The target is the NIF system FeS cluster assembly NifU N-terminal domain-containing protein from Mesomycoplasma, possibly a single domain of it: MYKDFSKRRDIILSSNKKFNEKKRICLTKNSQINENCDDRASLDLEIFEKKIEKIQFCASGCSLLIASCYLFEKILIKKTINQVKILLDKYEKMINFQEIIPELDSLNALVMVKNHPNRLVCVNIPVKLLKNQLGNYEKNQN

The starting design is a helical minibinder of 80 residues: HRALFRAADPELQRELRRFQRRFDVLFRLFEEEGGETLADFAEFLEEVIGGSYFRALSEEERREIRALRDAIRRFLREHQ

Computed backbone of the complex, before any changes:
């Protein structure tokens, strides 16, 4: 399924549509910017008892950025921090080895993004935001 | 998309601008996939029409996408 270019395109388009149907207000000021294009994103993350209680990206830019943000929201809601870390590692493995990983579900639509190096930065922006906020959460567990 | 618009006559340019305001994501993904020409865009739209994203759109939205594909194809036939 995800080896079919047309199927991956459909997931990306549908994700962009769903992302834009929801009104988004993000309070976090820590954004990631791709200087080579107009990509910009920020992340509001609420963690309660080591689980993702609330996750919302605000993003503008390329279609792959928007799709990855939406798909991460869908897969990470209510996951534990350990589950999030495992999924992020699998996401990076999927992209680096261009290998489908079933646990990533619709994120597998990005499996061939390495063939378009200019887009690799875009689809890693959500990962950078997540890792930064998870790191801050763990430092502040007192 | 500047090259895409410059290849079109004024009537098609107006249609492309109107379409871009409603379906900006299609233009962005087309460019992200390396599309450059009006012929490329017509083929891109044909593939979109065959997919699940298109099937989930409203009837009005589906008509708009088909209408642009047809307008581009008509323009290309007339300017060969």
């Amino acid at each position: 399924m995800y080896k079919d270019f047309s199927k991956r395109r459909d997931i990306i388009l549908s994700s962009n549509k769903k992302f834009n149907e929801k009104k988004r207000i993000c309070l976090t000021k820590n954004s990631q910017i791709n200087e080579n294009c107009d990509d910009r994103a920020s992340l509001d993350l609420e963690i309660f008892e080591k689980k993702i209680e609330k996750i919302q990206f605000c993003a503008s830019g390329c279609s792959l950025l928007i799709a990855s943000c939406y798909l991460f929201e869908k897969i990470l809601i209510k996951k534990t921090i350990n589950q999030v870390k495992i999924l992020l590692d699998k996401y990076e493995k999927m992209i680096n080895f261009q290998e489908i990983i079933p646990e990533l579900d619709s994120l597998n639509a990005l499996v061939m993004v390495k063939n378009h190096p200019n887009r690799l930065v875009c689809v890693n922006i959500p990962v950078k935001l997540l890792k930064n906020q998870l790191g801050n959460y763990e430092k502040n567990q007192n | 998309h500047r090259a895409l618009f410059r290849a079109a006559d004024p009537e098609l340019q107006r249609e492309l601008r109107r379409f871009q305001r409603r379906f900006d994501v299609l233009f962005r993904l087309f460019e992200e996939e390396g599309g450059e020409t009006l012929a490329d865009f017509a083929e891109f739209l044909e593939e979109v029409i065959g997919g699940s994203y298109f099937r989930a759109l409203s009837e009005e939205e589906r008509r708009e996408i088909r209408a642009l594909r047809d307008a581009i194809r008509r323009f290309l036939r007339e300017h060969q």

One side of the site is a target helix, where hydrophobic F5, I12 and L13 lie among R9, D10, N16 and K17. Beside it is a patch formed by target G61, C62, S63 and R119. The binder's third helix spans both: V25, L26 and L29 gather around target L13, R28 and E32 hydrogen bond to the backbone of target G61 and S63 respectively, and E33 pairs with target R9. From the fourth helix, F44 and E47 also meet that arginine, while S52 and Y53 in the fifth sit against target D10. All structures and binding outcomes here are computational estimates, and none has been measured.

The first step, E32D+E47V+Y53K, is predicted to be very harmful. The variant cannot be placed reliably on the target, so we have only the old contacts to go on. It shortens the side chain reaching target S63, removes a salt bridge to R9, and puts a positive charge where tyrosine lay against D10, L13 and K17. Any of these could be responsible.

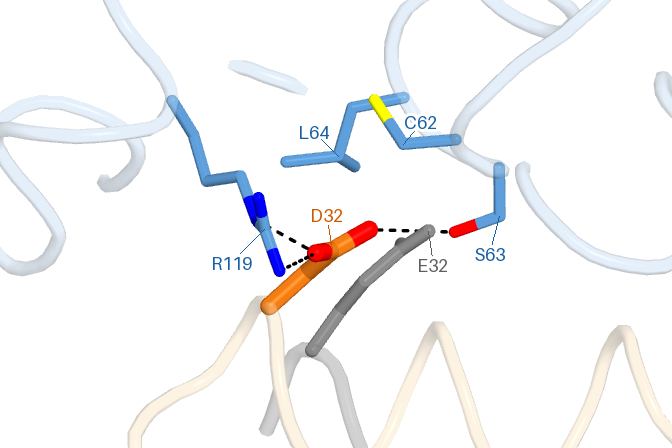
E32D beside target C62, S63, L64 and R119, with the old side chain gray, the new one orange and target residues blue. The close-ups each come from a single predicted structure, whose polar contacts are dashed; some don't hold up in repeat predictions, and the text doesn't count them.

L26Y+R28N+S52Y is inferior to the starting design by the score. Y26 still rests on target L13, but the shorter N28 only grazes G61 and S63, giving up arginine's hydrogen bond. Y52 keeps its backbone bond to target D10 and loses the one from the serine hydroxyl. New contacts elsewhere, including a salt bridge from binder E61 to target K17, apparently fail to compensate.

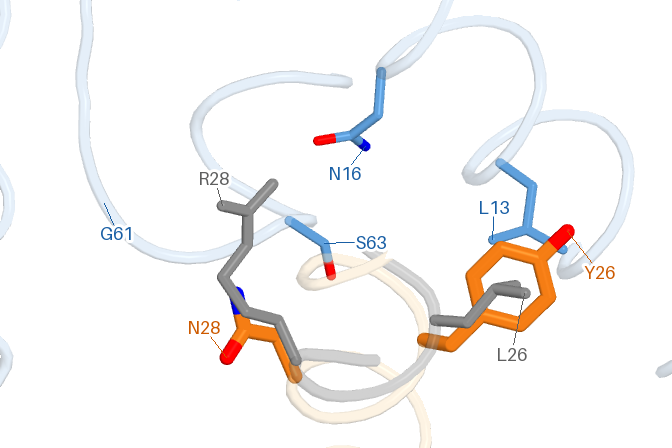
R28N and L26Y, with target L13, N16, G61 and S63.

With L29T+E32R+G51H, the design is far less likely to bind, by the model, and its position is uncertain. Threonine offers less hydrophobic surface than the leucine nestled against target R9, I12 and L13, and R32 would bring a like charge toward target R119. The loop glycine at 51 had only brushed target D10. The three effects cannot be separated.

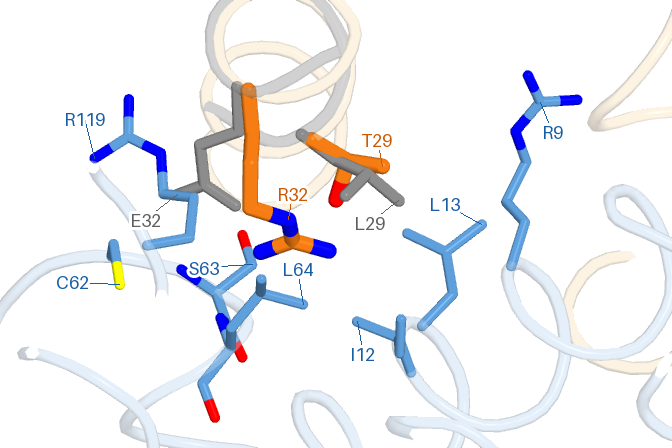
E32R and L29T laid onto the earlier design's pose, near target R9, L13, S63 and R119.

G50E, in the fourth helix, is predicted to be harmless but brings no gain. Neither residue makes a lasting contact with the target, although binder S52 loses a hydrogen bond to target D10. The starting design stays.

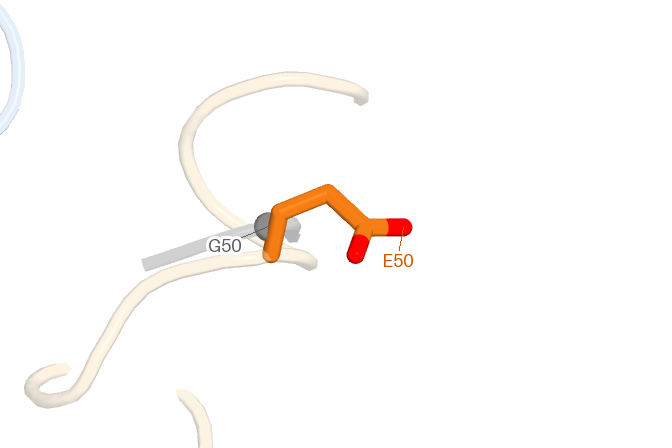
G50E, with no target residue close enough to draw.

The next step, L29A+E46R+S52P, comes out inferior by the score. Alanine leaves only glancing contact with target L13 and S63 in place of leucine's packing. Proline touches target D10 but has neither an amide hydrogen nor a hydroxyl to donate to it, and binder Y53 slips off that aspartate too. Position 46 stays out of contact, making the other two replacements the likelier causes.

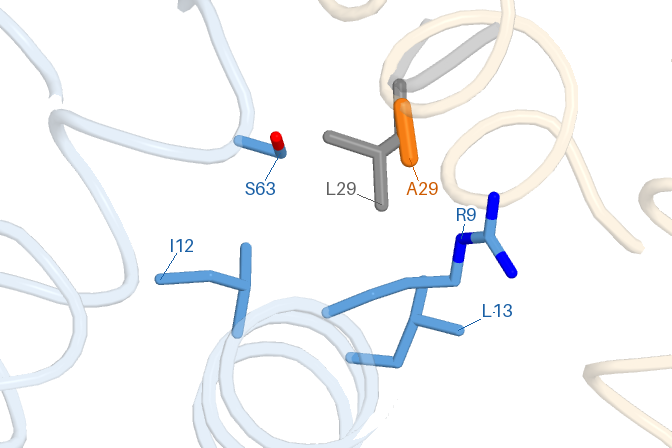
L29A among target R9, I12, L13 and S63.

D9S+V25A+A39E is predicted to be helpful and becomes the best design so far. Binder positions 9 and 39 have no stable target contact before or after. A25 lets go of target L13, stays on N16 and gains a backbone hydrogen bond to S63. Binder R28 now lies against target G61, and binder E61 pairs with target K17. A smaller residue at 25 may let the third helix settle better, though this step does not isolate it. All three replacements carry forward.

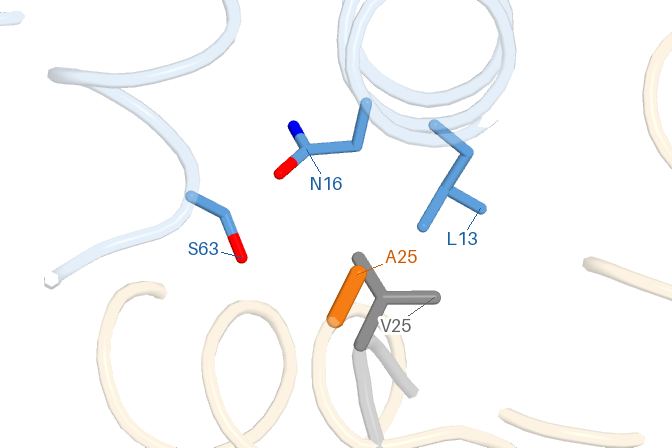
V25A beside target L13, N16 and S63.

On this background, E32Q+E33W+L57K is far inferior by the score, with no dependable bound arrangement. Q32 removes a negative charge near target R119, W33 puts a bulky ring in place of a salt bridge to R9, and K57 sets a lysine where the loop leucine touched K17. Each plausibly makes the binder a poorer match for this basic surface.

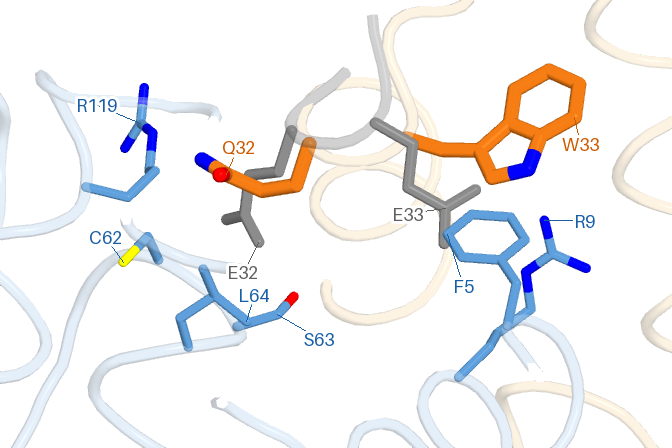
E32Q and E33W superposed on the earlier pose, with target F5, R9, S63 and R119.

E32L+F44M+E47D makes binding less likely, by the model. L32 cannot keep the hydrogen bond to target S63 and instead leans on L64, H116 and R119, while binder R28 loses its packing against target G61. M44 still covers target R9, and D47 retains the salt bridge to it without glutamate's packing. None of the three is kept from this step.

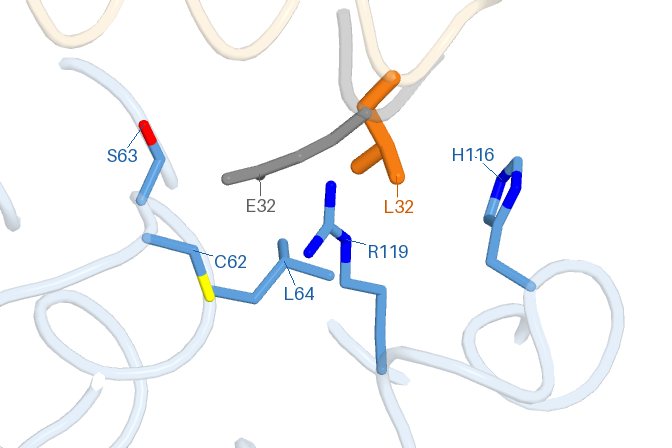
E32L with target C62, S63, L64, H116 and R119.

F44M alone is superior by the score and joins the best design so far. Like phenylalanine, methionine lies against target R9, and binder E47 stops packing on that arginine while keeping its salt bridge. A flexible side chain may fit the arginine more comfortably, but the contacts do not really explain the gain. The preceding setback now points toward E32L, E47D or the combination.

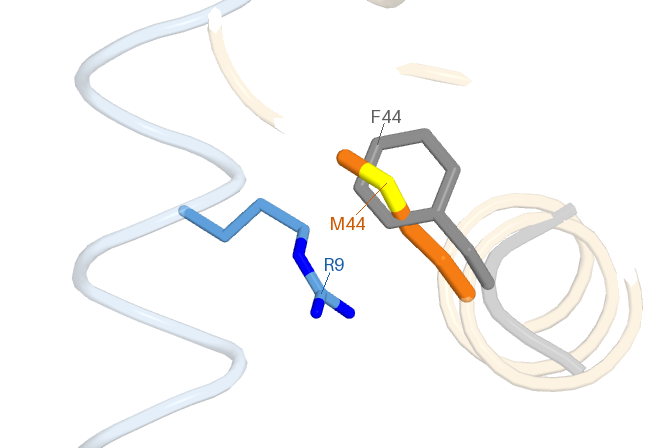
F44M next to target R9.

A25V, which restores the original residue, is predicted to be harmful. Valine regains target L13, but binder R28 loses both its packing on G61 and the salt bridge it makes to target D38 in the best design so far. Binder Y53 trades packing on target D10 for a backbone hydrogen bond. This isolates a preference for alanine here, perhaps because extra bulk shifts the helix and disturbs R28 one turn away.

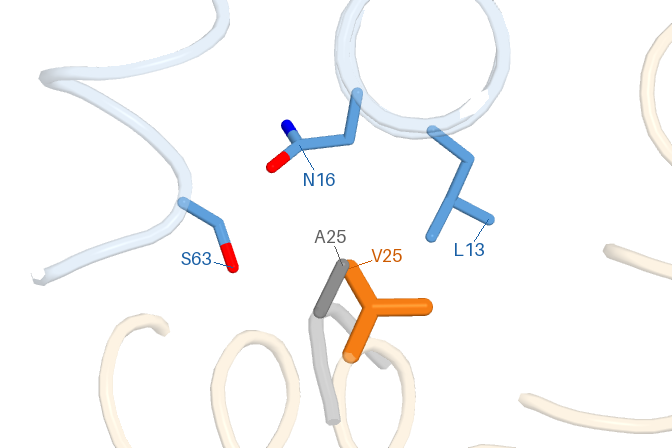
A25V with target L13, N16 and S63.

R28Q leaves the design less likely to bind, by the model. Glutamine finds target C62 and hydrogen bonds to S63, but gives up D38 and G61. Binder E32 moves from the S63 backbone toward target H116 and a salt bridge with R119, and A25 leaves target N16. These new polar contacts seem a poor exchange for arginine's reach and charge.

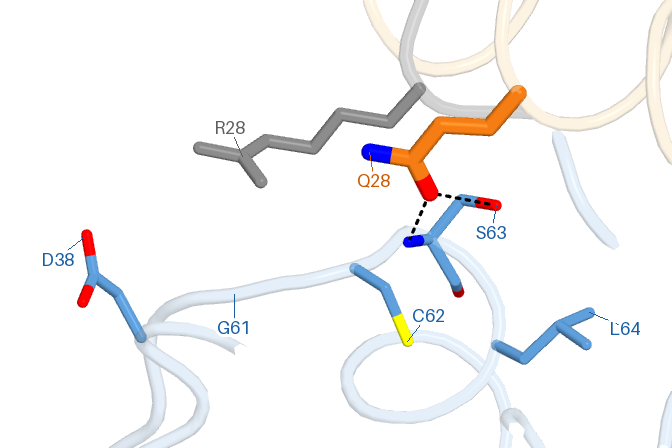
R28Q among target D38, G61, C62, S63 and L64.

A25V+L26I+E32L is about level by the score, so it is not adopted. V25 and I26 both touch target L13, L32 again lies on L64, H116 and R119, and binder R28 again loses target D38. Binder E33 and E47 add packing on target R9 and S6 respectively. Since A25V alone is unfavorable, something here appears to offset it, and leucine at 32 is tolerable in at least this setting.

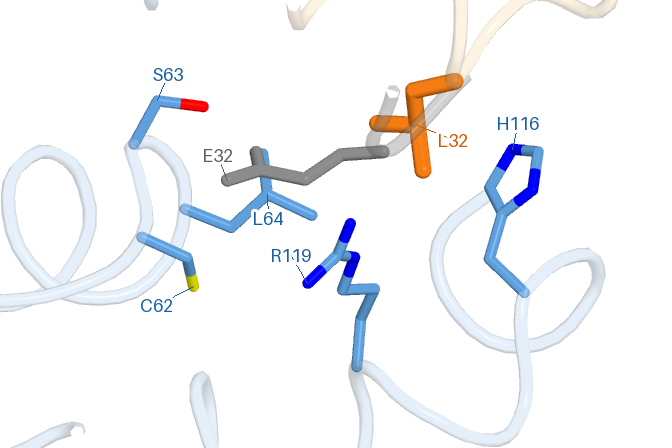
E32L beside target C62, S63, L64, H116 and R119.

The single replacement L26W is predicted to be severely harmful. Leucine sat against target L13, whereas the tryptophan variant has no trustworthy placement. Both residues are hydrophobic, so the likely difficulty is the size and shape of the indole ring.

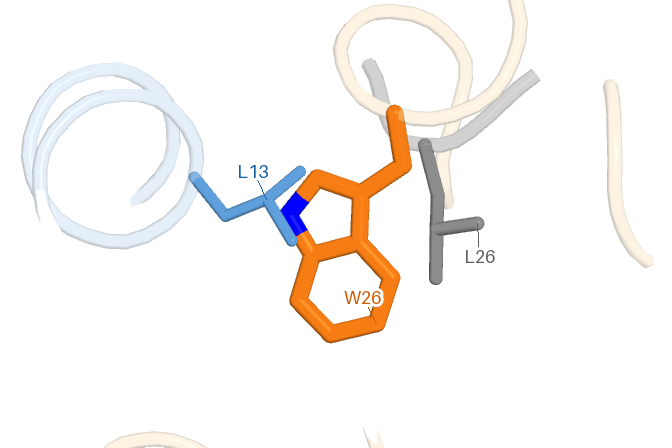
L26W laid onto the earlier pose beside target L13.

E32D, now on its own, is far inferior by the score. Aspartate keeps a hydrogen bond to the backbone of target S63 and even forms a salt bridge with R119, but it no longer packs against C62 and S63. With the charge unchanged, reach seems to be the issue: holding that bond with one fewer methylene may strain the fit. This replacement may well have contributed to the first step's result.

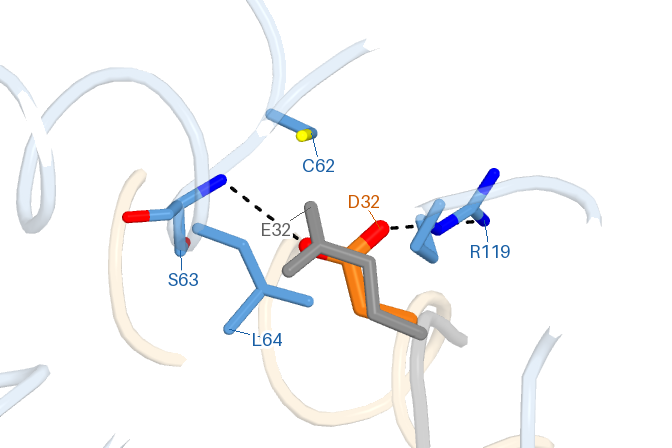
E32D with target C62, S63, L64 and R119.

L26R+E32F+Y53M is much less likely to bind, by the model, and no clear docking emerges. It introduces a charge beside hydrophobic target L13, removes the carboxylate that bonded to S63, and takes away the ring lying over D10 and L13. The blame cannot be assigned to any one of them.

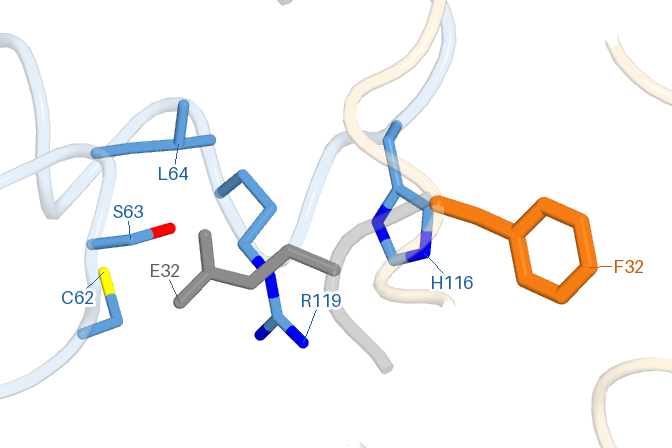
E32F near target C62, S63, L64, H116 and R119.

In the fourth helix, V48E is predicted to be very harmful. Valine only skimmed target R9 and L13. Glutamate presses against both and pairs with R9, but it also comes close to the negative charge of target D10, and binder R28 loses its bridge to D38. Repulsion, along with the cost of shielding a carboxylate from water beside a leucine, probably outweighs the new salt bridge.

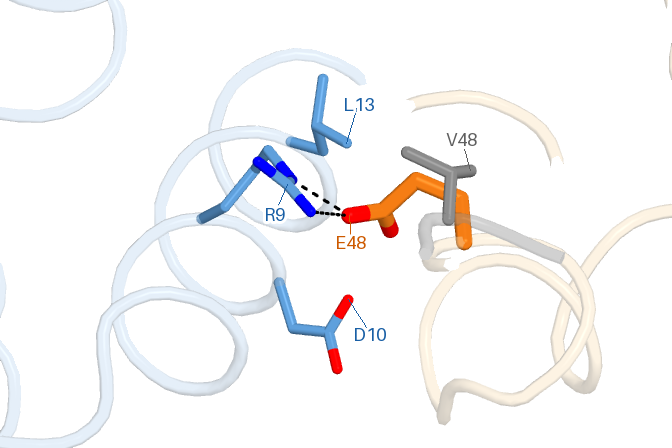
V48E among target R9, D10 and L13.

R28F+M44Y+S52E proves far inferior by the score, leaving the binding geometry unresolved. Phenylalanine cannot reproduce arginine's polar contacts with target D38 and G61, tyrosine returns a rigid ring to the spot beside R9, and E52 would face D10 with an acid in place of a hydrogen bond donor. All three are plausible liabilities.

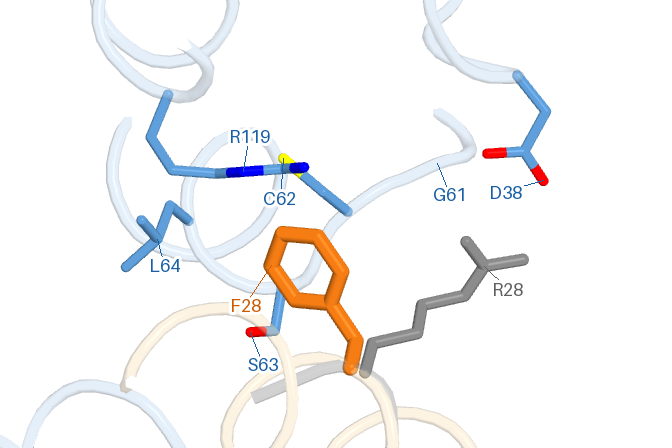
R28F superposed on the earlier pose, with target D38, G61, C62 and S63.

Taken alone, Y53M makes binding far less likely, by the model. Tyrosine covered target D10 and L13, and without it the binder finds no convincing position. Methionine is hydrophobic too, so the broad ring, perhaps with its hydroxyl, seems to matter. That agrees with the earlier combinations containing Y53K and Y53M.

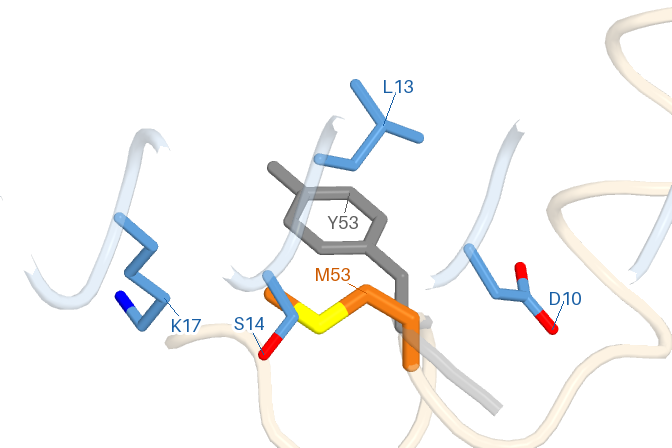
Y53M beside target D10, L13, S14 and K17.

E33D is predicted to be harmful. The shorter acid still touches target F5 but loses the salt bridge to R9, presumably for lack of reach. Along the same binder helix, R28 parts from target D38 and E32 stops packing against S63.

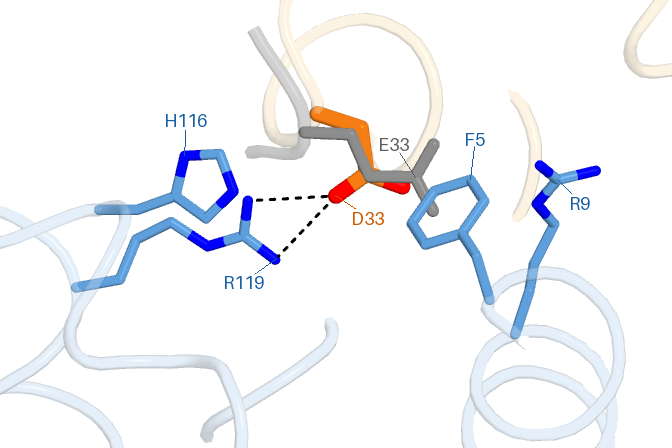
E33D with target F5, R9, H116 and R119.

The best design overall carries D9S+V25A+A39E+F44M, is far superior to the start by the score, and has a confidently predicted interface: HRALFRAASPELQRELRRFQRRFDALFRLFEEEGGETLEDFAEMLEEVIGGSYFRALSEEERREIRALRDAIRRFLREHQ

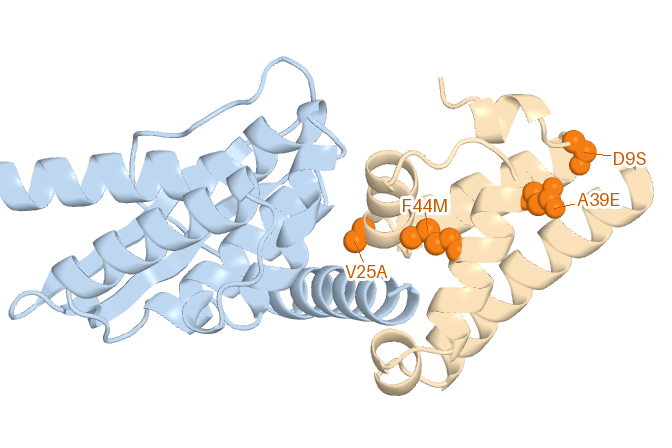
The final complex, with the target pale blue, the binder pale orange and side chains that differ from the start as orange spheres.

The predictions favor a binder that surrounds target L13 with well-fitted hydrophobic side chains: medium-sized aliphatic residues at 26 and 29, and tyrosine at 53. Alanine is preferred to valine at 25, and methionine to phenylalanine at 44, against target R9. The replacements at binder 9 and 39 are never tested apart from V25A, so their value is unknown.

Around that center, the model favors polar residues of the proper length. Binder R28 reaches target D38 and G61, E32 reaches the S63 backbone, and E33 and E47 both pair with R9. Binder S52 donates hydrogen bonds to target D10, while L57 and E61 meet target K17. The predictions argue against shortening the glutamates at 32 and 33, tryptophan at 26, giving up R28 or Y53, and an acid at 48 beside target D10. They also suggest judging any new contact by what it displaces, since several variants gain a salt bridge or hydrogen bond and still fare worse.